The target is the addiction module antitoxin RelB from Geomonas: MGLLDQLRETARSQHDAVGLPAWLVEDILALCAAPSLTEGRTELLGLLLRQVEEFDSYAGAGCFGDSVSAATIEGTLNRLRGH

The starting binder is a nanobody, numbered sequentially along its chain: EVQLQASGGGLVQAGGSLRLSCAASGRTDSIFSMAWFRQAPGKEREFVTAILVEFDFASYTDSVKGRFTISRDNAKNTVYLEMNSLKPEDTAVYYCATASVPRSSSPRRVDGNDYWGQGTQVTVSS

Predicted complex (target, then binder):
């Protein structure tokens, strides 16, 4: 399973399982459909996948070592979209 | 170019239901997303719901969750908005919109959509 396929599947499952916000899932899915933004960006896409896998709706309310907030994921998306 | 035809609006009492349709024609093979927006008198056009067509992923603004359902008929390039438990505050002109490619702007935003239908009036009386 390719990195983009994993990202799509994980974003959808995290939406259902732990409440990854719908606007963030939409942005991830749109990114996965935009080859110009993802081609050659394996390292950054891998980071994004890990962040989505580690998403926790309580991140940012306290320190939970491995947990990741929606804001952190949005930051990585912005690097892929604009930088 | 994509042309959109929205229909199905009308007058309904509070608690009632309506089903809106948005039929796409033209270069429909490039459609990435289809969305519904609404505009009440004196207000800006606001996001209601969208479906990312390739992914069959639907999302909703908070005020309509549990009451509205977006769905798609792949064979007809048509999306539907089933509106249940309608409230007077749902009164608006409802517009469908499409984006033909993924964009840096989300389909939740007006500027994230490329083509717009004419709109269909929904009026909910108390």
């Amino acid at each position: 399973m390719g990195l983009l396929d994993q990202l799509r599947e994980t974003a959808r499952s995290q939406h259902d399982a732990v409440g990854l916000p719908a606007w963030l899932v939409e942005d991830i899915l749109a990114l996965c459909a935009a080859p110009s933004l993802t081609e050659g960006r394996t390292e950054l896409l891998g980071l994004l996948l890990r962040q989505v896998e580690e998403f926790d709706s309580y991140a940012g309310a306290g320190c939970f070592g491995d947990s990741v907030s929606a804001a952190t994921i949005e930051g990585t998306l912005n690097r892929l979209r604009g930088h | 170019e994509v042309q959109l035809q929205a229909s199905g609006g009308g007058l309904v009492q509070a608690g009632g239901s309506l089903r809106l349709s948005c039929a796409a024609s033209g270069r429909t093979d490039s459609i990435f997303s289809m969305a519904w927006f609404r505009q009440a008198p004196g207000k800006e056009r606001e996001f209601v719901t969208a479906i990312l067509v390739e992914f069959d992923f639907a999302s909703y603004t908070d005020s309509v969750k549990g009451r509205f359902t977006i769905s798609r008929d792949n064979a007809k390039n048509t999306v539907y908005l089933e509106m249940n438990s309608l409230k007077p505050e749902d009164t608006a002109v409802y517009y469908c919109a499409t984006a033909s490619v993924p964009r840096s702007s989300s389909p939740r935003r007006v500027d994230g959509n490329d083509y717009w239908g004419q709109g269909t009036q929904v009026t909910v009386s108390s």

Every structure and every change in binding described here is a computational prediction, not an observation.

Consider the first trial, which combines F32W in the binder's CDR1 with F55H in CDR2. F32 rests against the target's A30 and A33, while F55 lies against R8, L29 and A33 and makes a backbone hydrogen bond to R12. Relative to the starting design, predicted affinity is lowered. The variant cannot be placed reliably on the target, and neither substitution can be blamed individually. The starting sequence remains the working design.

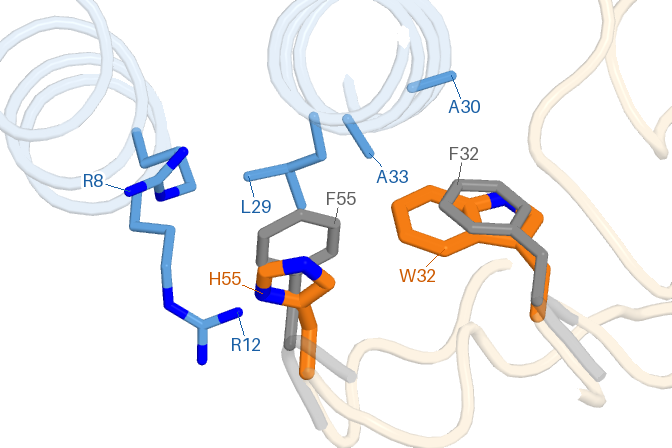
F32W and F55H near target residues R8, R12, L29, A30 and A33, with old side chains gray, new ones orange and target residues blue. The close-ups each come from a single predicted structure, whose polar contacts are dashed; only those that persist from model to model count as bonds in the text.

The next trial pairs F57Y in CDR2 with S106R in CDR3. F57 sits among the target's H15, A22, V25, E26 and L29, whereas S106 only grazes E26 and D27. The pair makes the nanobody a far poorer predicted binder and is dropped. No dependable bound structure emerges. A hydroxyl may be hard to accommodate in the largely nonpolar surroundings of position 57, but the bulky arginine could also be responsible.

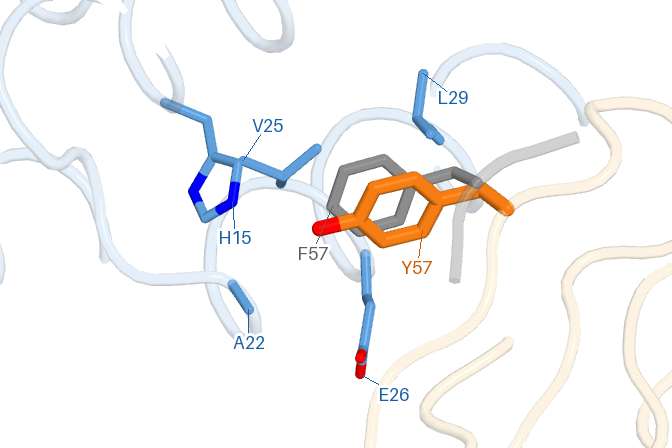
F57Y with target residues H15, A22, V25, E26 and L29.

Now take F55D, which replaces the ring lying against the target's R8, L29 and A33. If this substitution is introduced, binding is expected to improve. D55 forms a salt bridge with R8, keeps the backbone hydrogen bond to R12, and touches R12 and L29. The binder's E54 also gains a salt bridge with R8, although its P102 loses contact with A30. A small polar side chain probably suits this arginine-rich patch better than a ring does. F55D enters the working design.

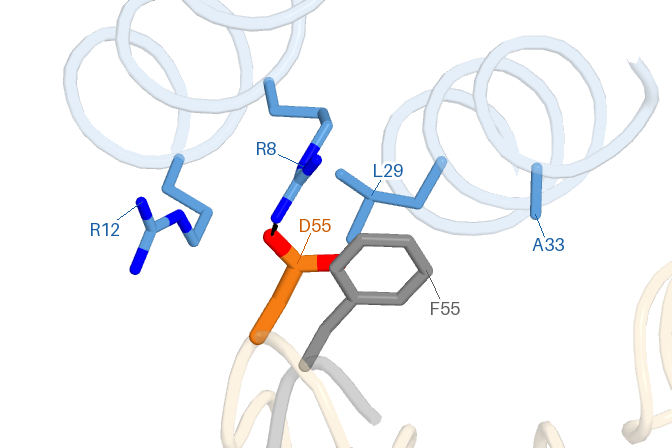
F55D with target residues R8, R12, L29 and A33.

P107V alters a CDR3 proline that has no lasting contact with the target. The predicted hold becomes tighter, and the substitution is kept. V107 merely brushes the target's E26, which hardly explains the gain. Removing proline's backbone constraint may let the loop settle more favorably.

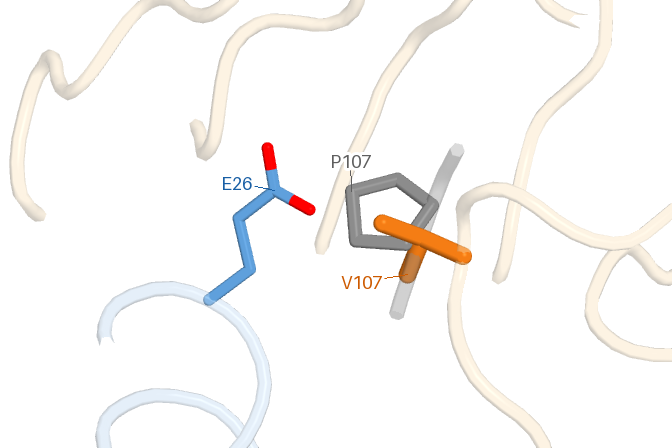
P107V with target residue E26.

The following trial combines F32Y with P102I in CDR3. In the working design, both original residues cover the target's A30 and A33, and F32 also reaches L29. This variant is predicted to associate far less readily and is set aside. Its position on the target is uncertain. Larger side chains may crowd the helix surface at these alanines, though the two effects cannot be separated.

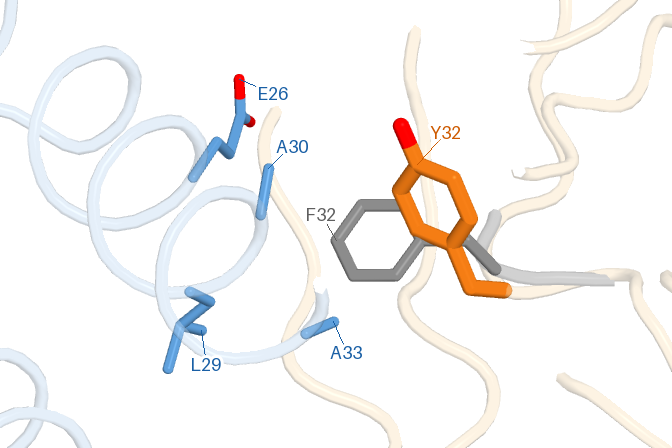
F32Y, with the variant laid onto the earlier design's pose, beside target residues E26, L29, A30 and A33.

V101R puts a positive charge at a CDR3 position with no steady target contact. Modeling suggests that the binder retains about the same affinity. The arginine finds no stable partner either, which probably explains the indifference. The working design keeps V101.

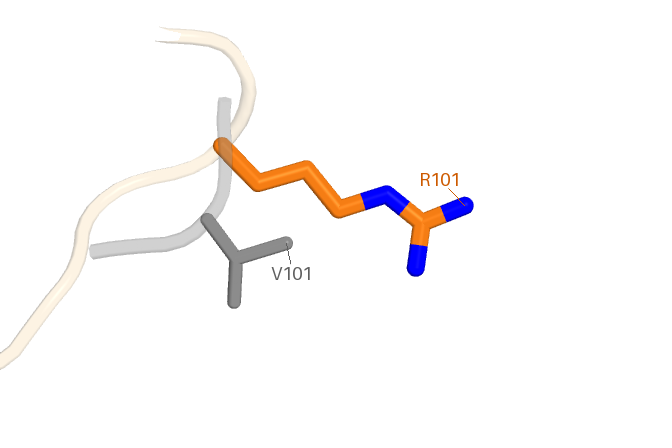
V101R, with no target residue close enough to be drawn.

Consider E54Q, which removes the charge from a CDR2 residue that forms a salt bridge with the target's R8. Predicted affinity is neither appreciably raised nor lowered. Q54 still lies against R8, and the binder's V101 picks up contact with A34. The salt bridge appears dispensable, perhaps because the binder's D55 already offers R8 a negative charge. The substitution is not adopted in this trial.

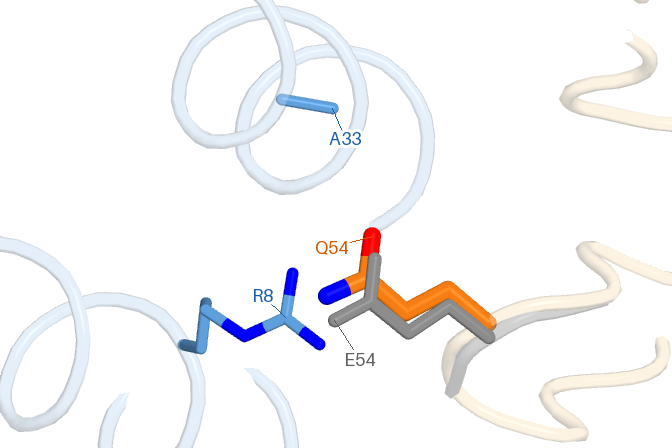
E54Q with target residues R8 and A33.

L52G removes a CDR2 side chain that nestles against the target's E26 and L29. Relative to the working design, it makes a much poorer predicted binder. Glycine has no steady hold on the target, and the losses spread: the binder's F32 leaves L29, and both E54 and D55 lose their salt bridges to R8. The leucine probably supports neighboring contacts as well as making its own, and it stays.

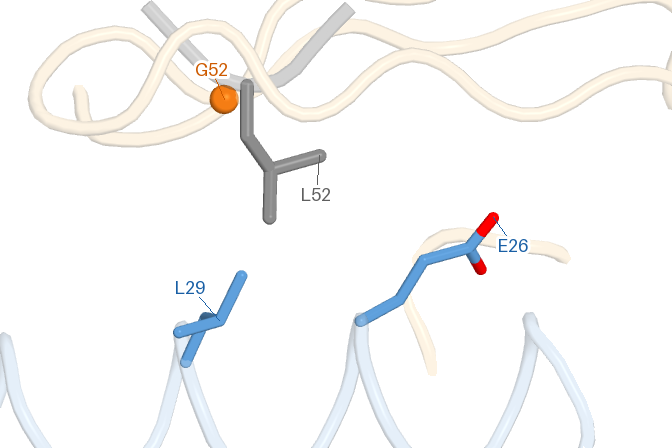
L52G with target residues E26 and L29.

F32L exchanges the ring covering the target's L29, A30 and A33 for a smaller aliphatic group. If it is introduced, binding is expected to weaken. L32 only skims A33, and the binder's F57 loses A22. New contacts from the binder's S59 to E26 and P102 to A34 evidently do not compensate. Leucine seems unable to span the patch that the flat ring covers, so F32 is retained.

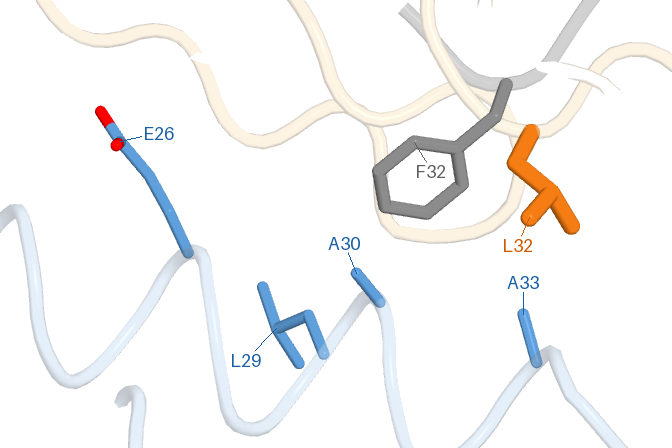
F32L with target residues E26, L29, A30 and A33.

D55Q replaces the aspartate that pairs with the target's R8 and touches L29. The modeled hold is about as tight as before. Q55 keeps the L29 contact and makes a backbone hydrogen bond to R12. Neither it nor the binder's E54 now forms a salt bridge with R8, while the binder's V101 gains contact with A30. This refines the lesson of F55D: a polar, nonaromatic side chain may matter more than the charge itself. The working design keeps D55.

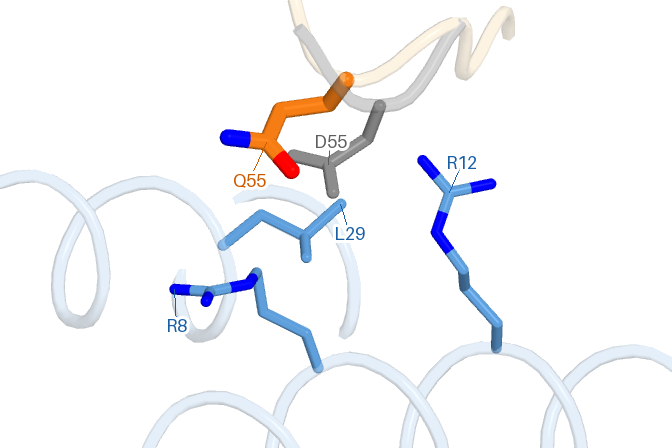
D55Q with target residues R8, R12 and L29.

The next trial joins L52I with E54Q. L52 contacts the target's E26 and L29, and E54 has its salt bridge to R8. The variant is predicted to associate more readily than the working design. I52 touches the same two residues as leucine, while Q54 lies against R8 and hydrogen-bonds to it. Because E54Q alone made little difference, the gain may come from isoleucine's different branching or from the two substitutions acting together; L52I is not tested alone. Both are carried forward.

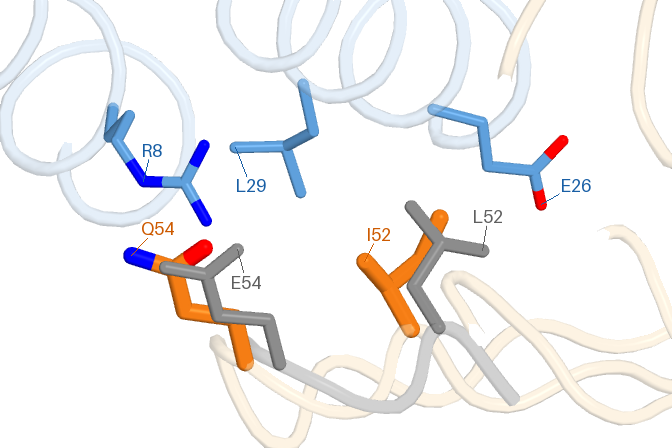
L52I and E54Q with target residues R8, E26 and L29.

I52Y is now combined with S104D in CDR3. I52 rests on the target's E26 and L29, and S104 touches R81. Modeling suggests a large loss of affinity, and both are discarded. Y52 keeps its neighbors and even adds a hydrogen bond to E26, but D104 makes no steady contact, despite the opposite charge on R81. In CDR3, V107 loses the target's E26 and R108 loses W23. Either the larger ring or the new charge could be displacing that loop. An added hydrogen bond does not guarantee a better design.

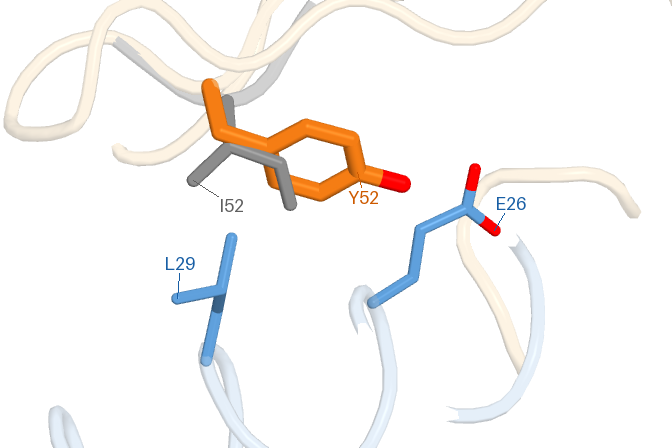
I52Y with target residues E26 and L29.

Consider R103I, at a CDR3 position where arginine has no persistent target partner. Predicted affinity stays roughly level. I103 reaches the target's A30, and the binder's V101 gains A33, but these additions seem too peripheral to matter. The working design is unchanged.

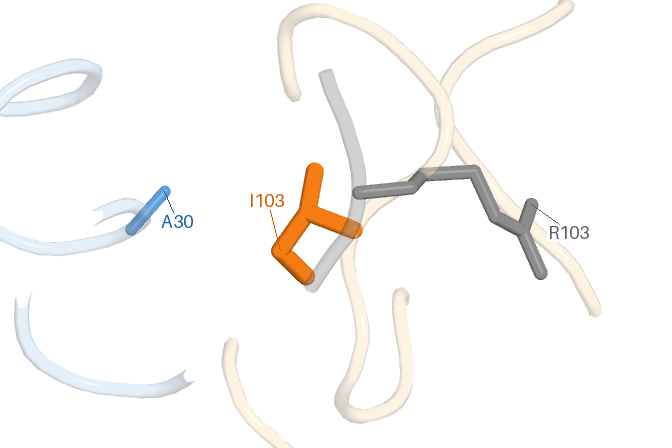
R103I with target residue A30.

S106H enlarges the serine that lightly touches the target's E26 and D27. It makes the nanobody an essentially equivalent predicted binder. Histidine has only glancing contacts, with D27 and R81, so the position probably remains at the fringe of the interface. S106 stays.

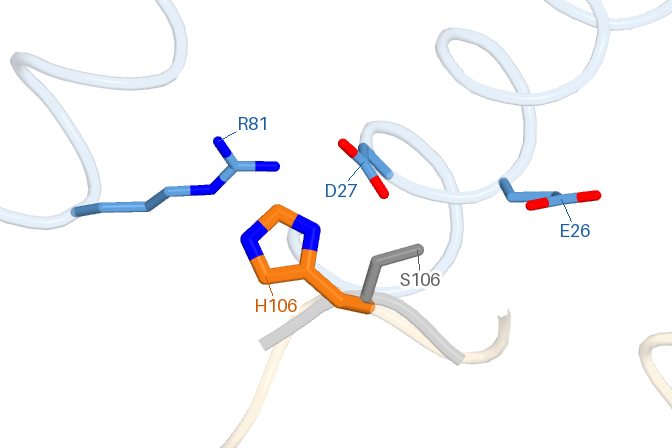
S106H with target residues E26, D27 and R81.

F57V shrinks the residue seated among the target's H15, A22, V25, E26 and L29. If it is introduced, binding is expected to weaken sharply. The model no longer settles on a trustworthy complex. Valine is hydrophobic but probably too short to fill this site, and as a lone substitution it points directly to the importance of F57, which is kept.

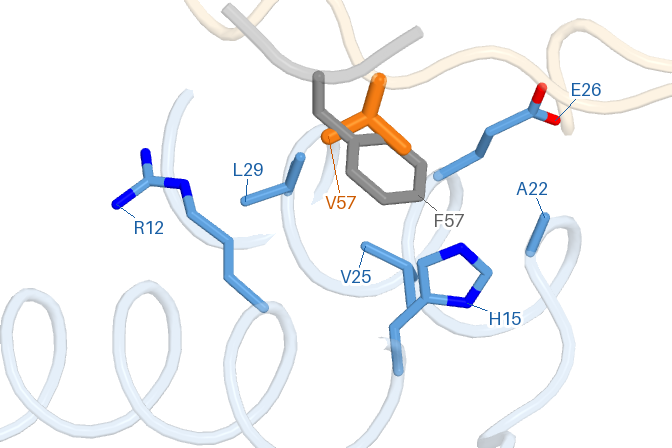
F57V with target residues R12, H15, A22, V25, E26 and L29.

D55Y replaces an aspartate that, in the current working design, forms salt bridges with the target's R8 and R12 and touches L29. The predicted hold becomes looser, so D55 stays. Y55 lies against R8 and L29 and makes a backbone hydrogen bond to R12, but the salt bridges disappear, and the binder's Q54 loses both its hydrogen bond and its other contact with R8. Since glutamine was tolerated earlier, lost charge is unlikely to be the whole explanation. A ring here may interfere with the polar contacts around R8.

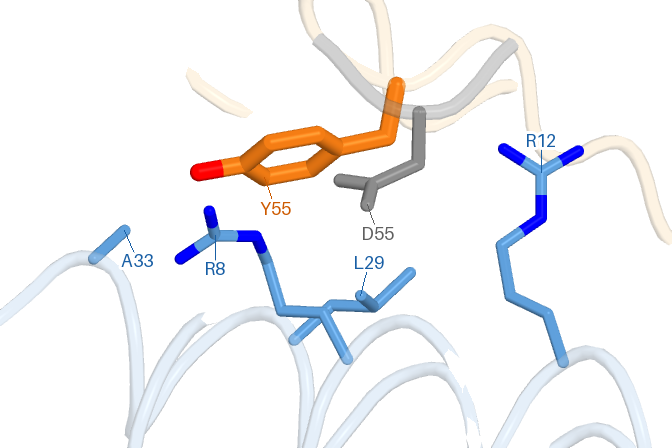
D55Y with target residues R8, R12, L29 and A33.

The best design overall carries L52I, E54Q, F55D and P107V. It is predicted to bind far better than the starting nanobody, and its interface is modeled with confidence.

Its sequence is: EVQLQASGGGLVQAGGSLRLSCAASGRTDSIFSMAWFRQAPGKEREFVTAIIVQDDFASYTDSVKGRFTISRDNAKNTVYLEMNSLKPEDTAVYYCATASVPRSSSVRRVDGNDYWGQGTQVTVSS

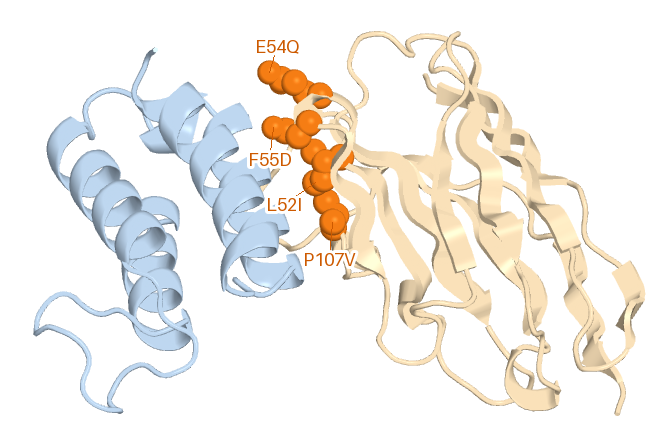
The whole final complex, with the target pale blue, the binder pale orange and the side chains that differ from the start as orange spheres.

The predictions favor a binder with a well-fitted hydrophobic center around the target's L29. That means phenylalanine at binder position 57, reaching H15, A22 and V25, phenylalanine at 32 over A30 and A33, and a branched aliphatic residue at 52, with isoleucine in the best design. Beside the target's R8 and R12, they favor polar, nonaromatic side chains: aspartate or glutamine at 55, and glutamine or glutamate at 54.

Valine is preferred to proline at binder position 107. The binder's S59 hydrogen-bonds to the target's E26, and its R108 forms a salt bridge with E26 while touching W23, although neither position was varied. The binder's P102 and S104 add contacts with the alanine patch and R81, respectively, while the single substitutions at 101, 103 and 106 make little predicted difference.

The changes to avoid are shrinking the side chains at binder positions 32, 52 or 57, and placing phenylalanine or tyrosine at 55. Larger aromatic residues at 32, 52 and 57 also deserve caution, though each was tried only alongside a second substitution.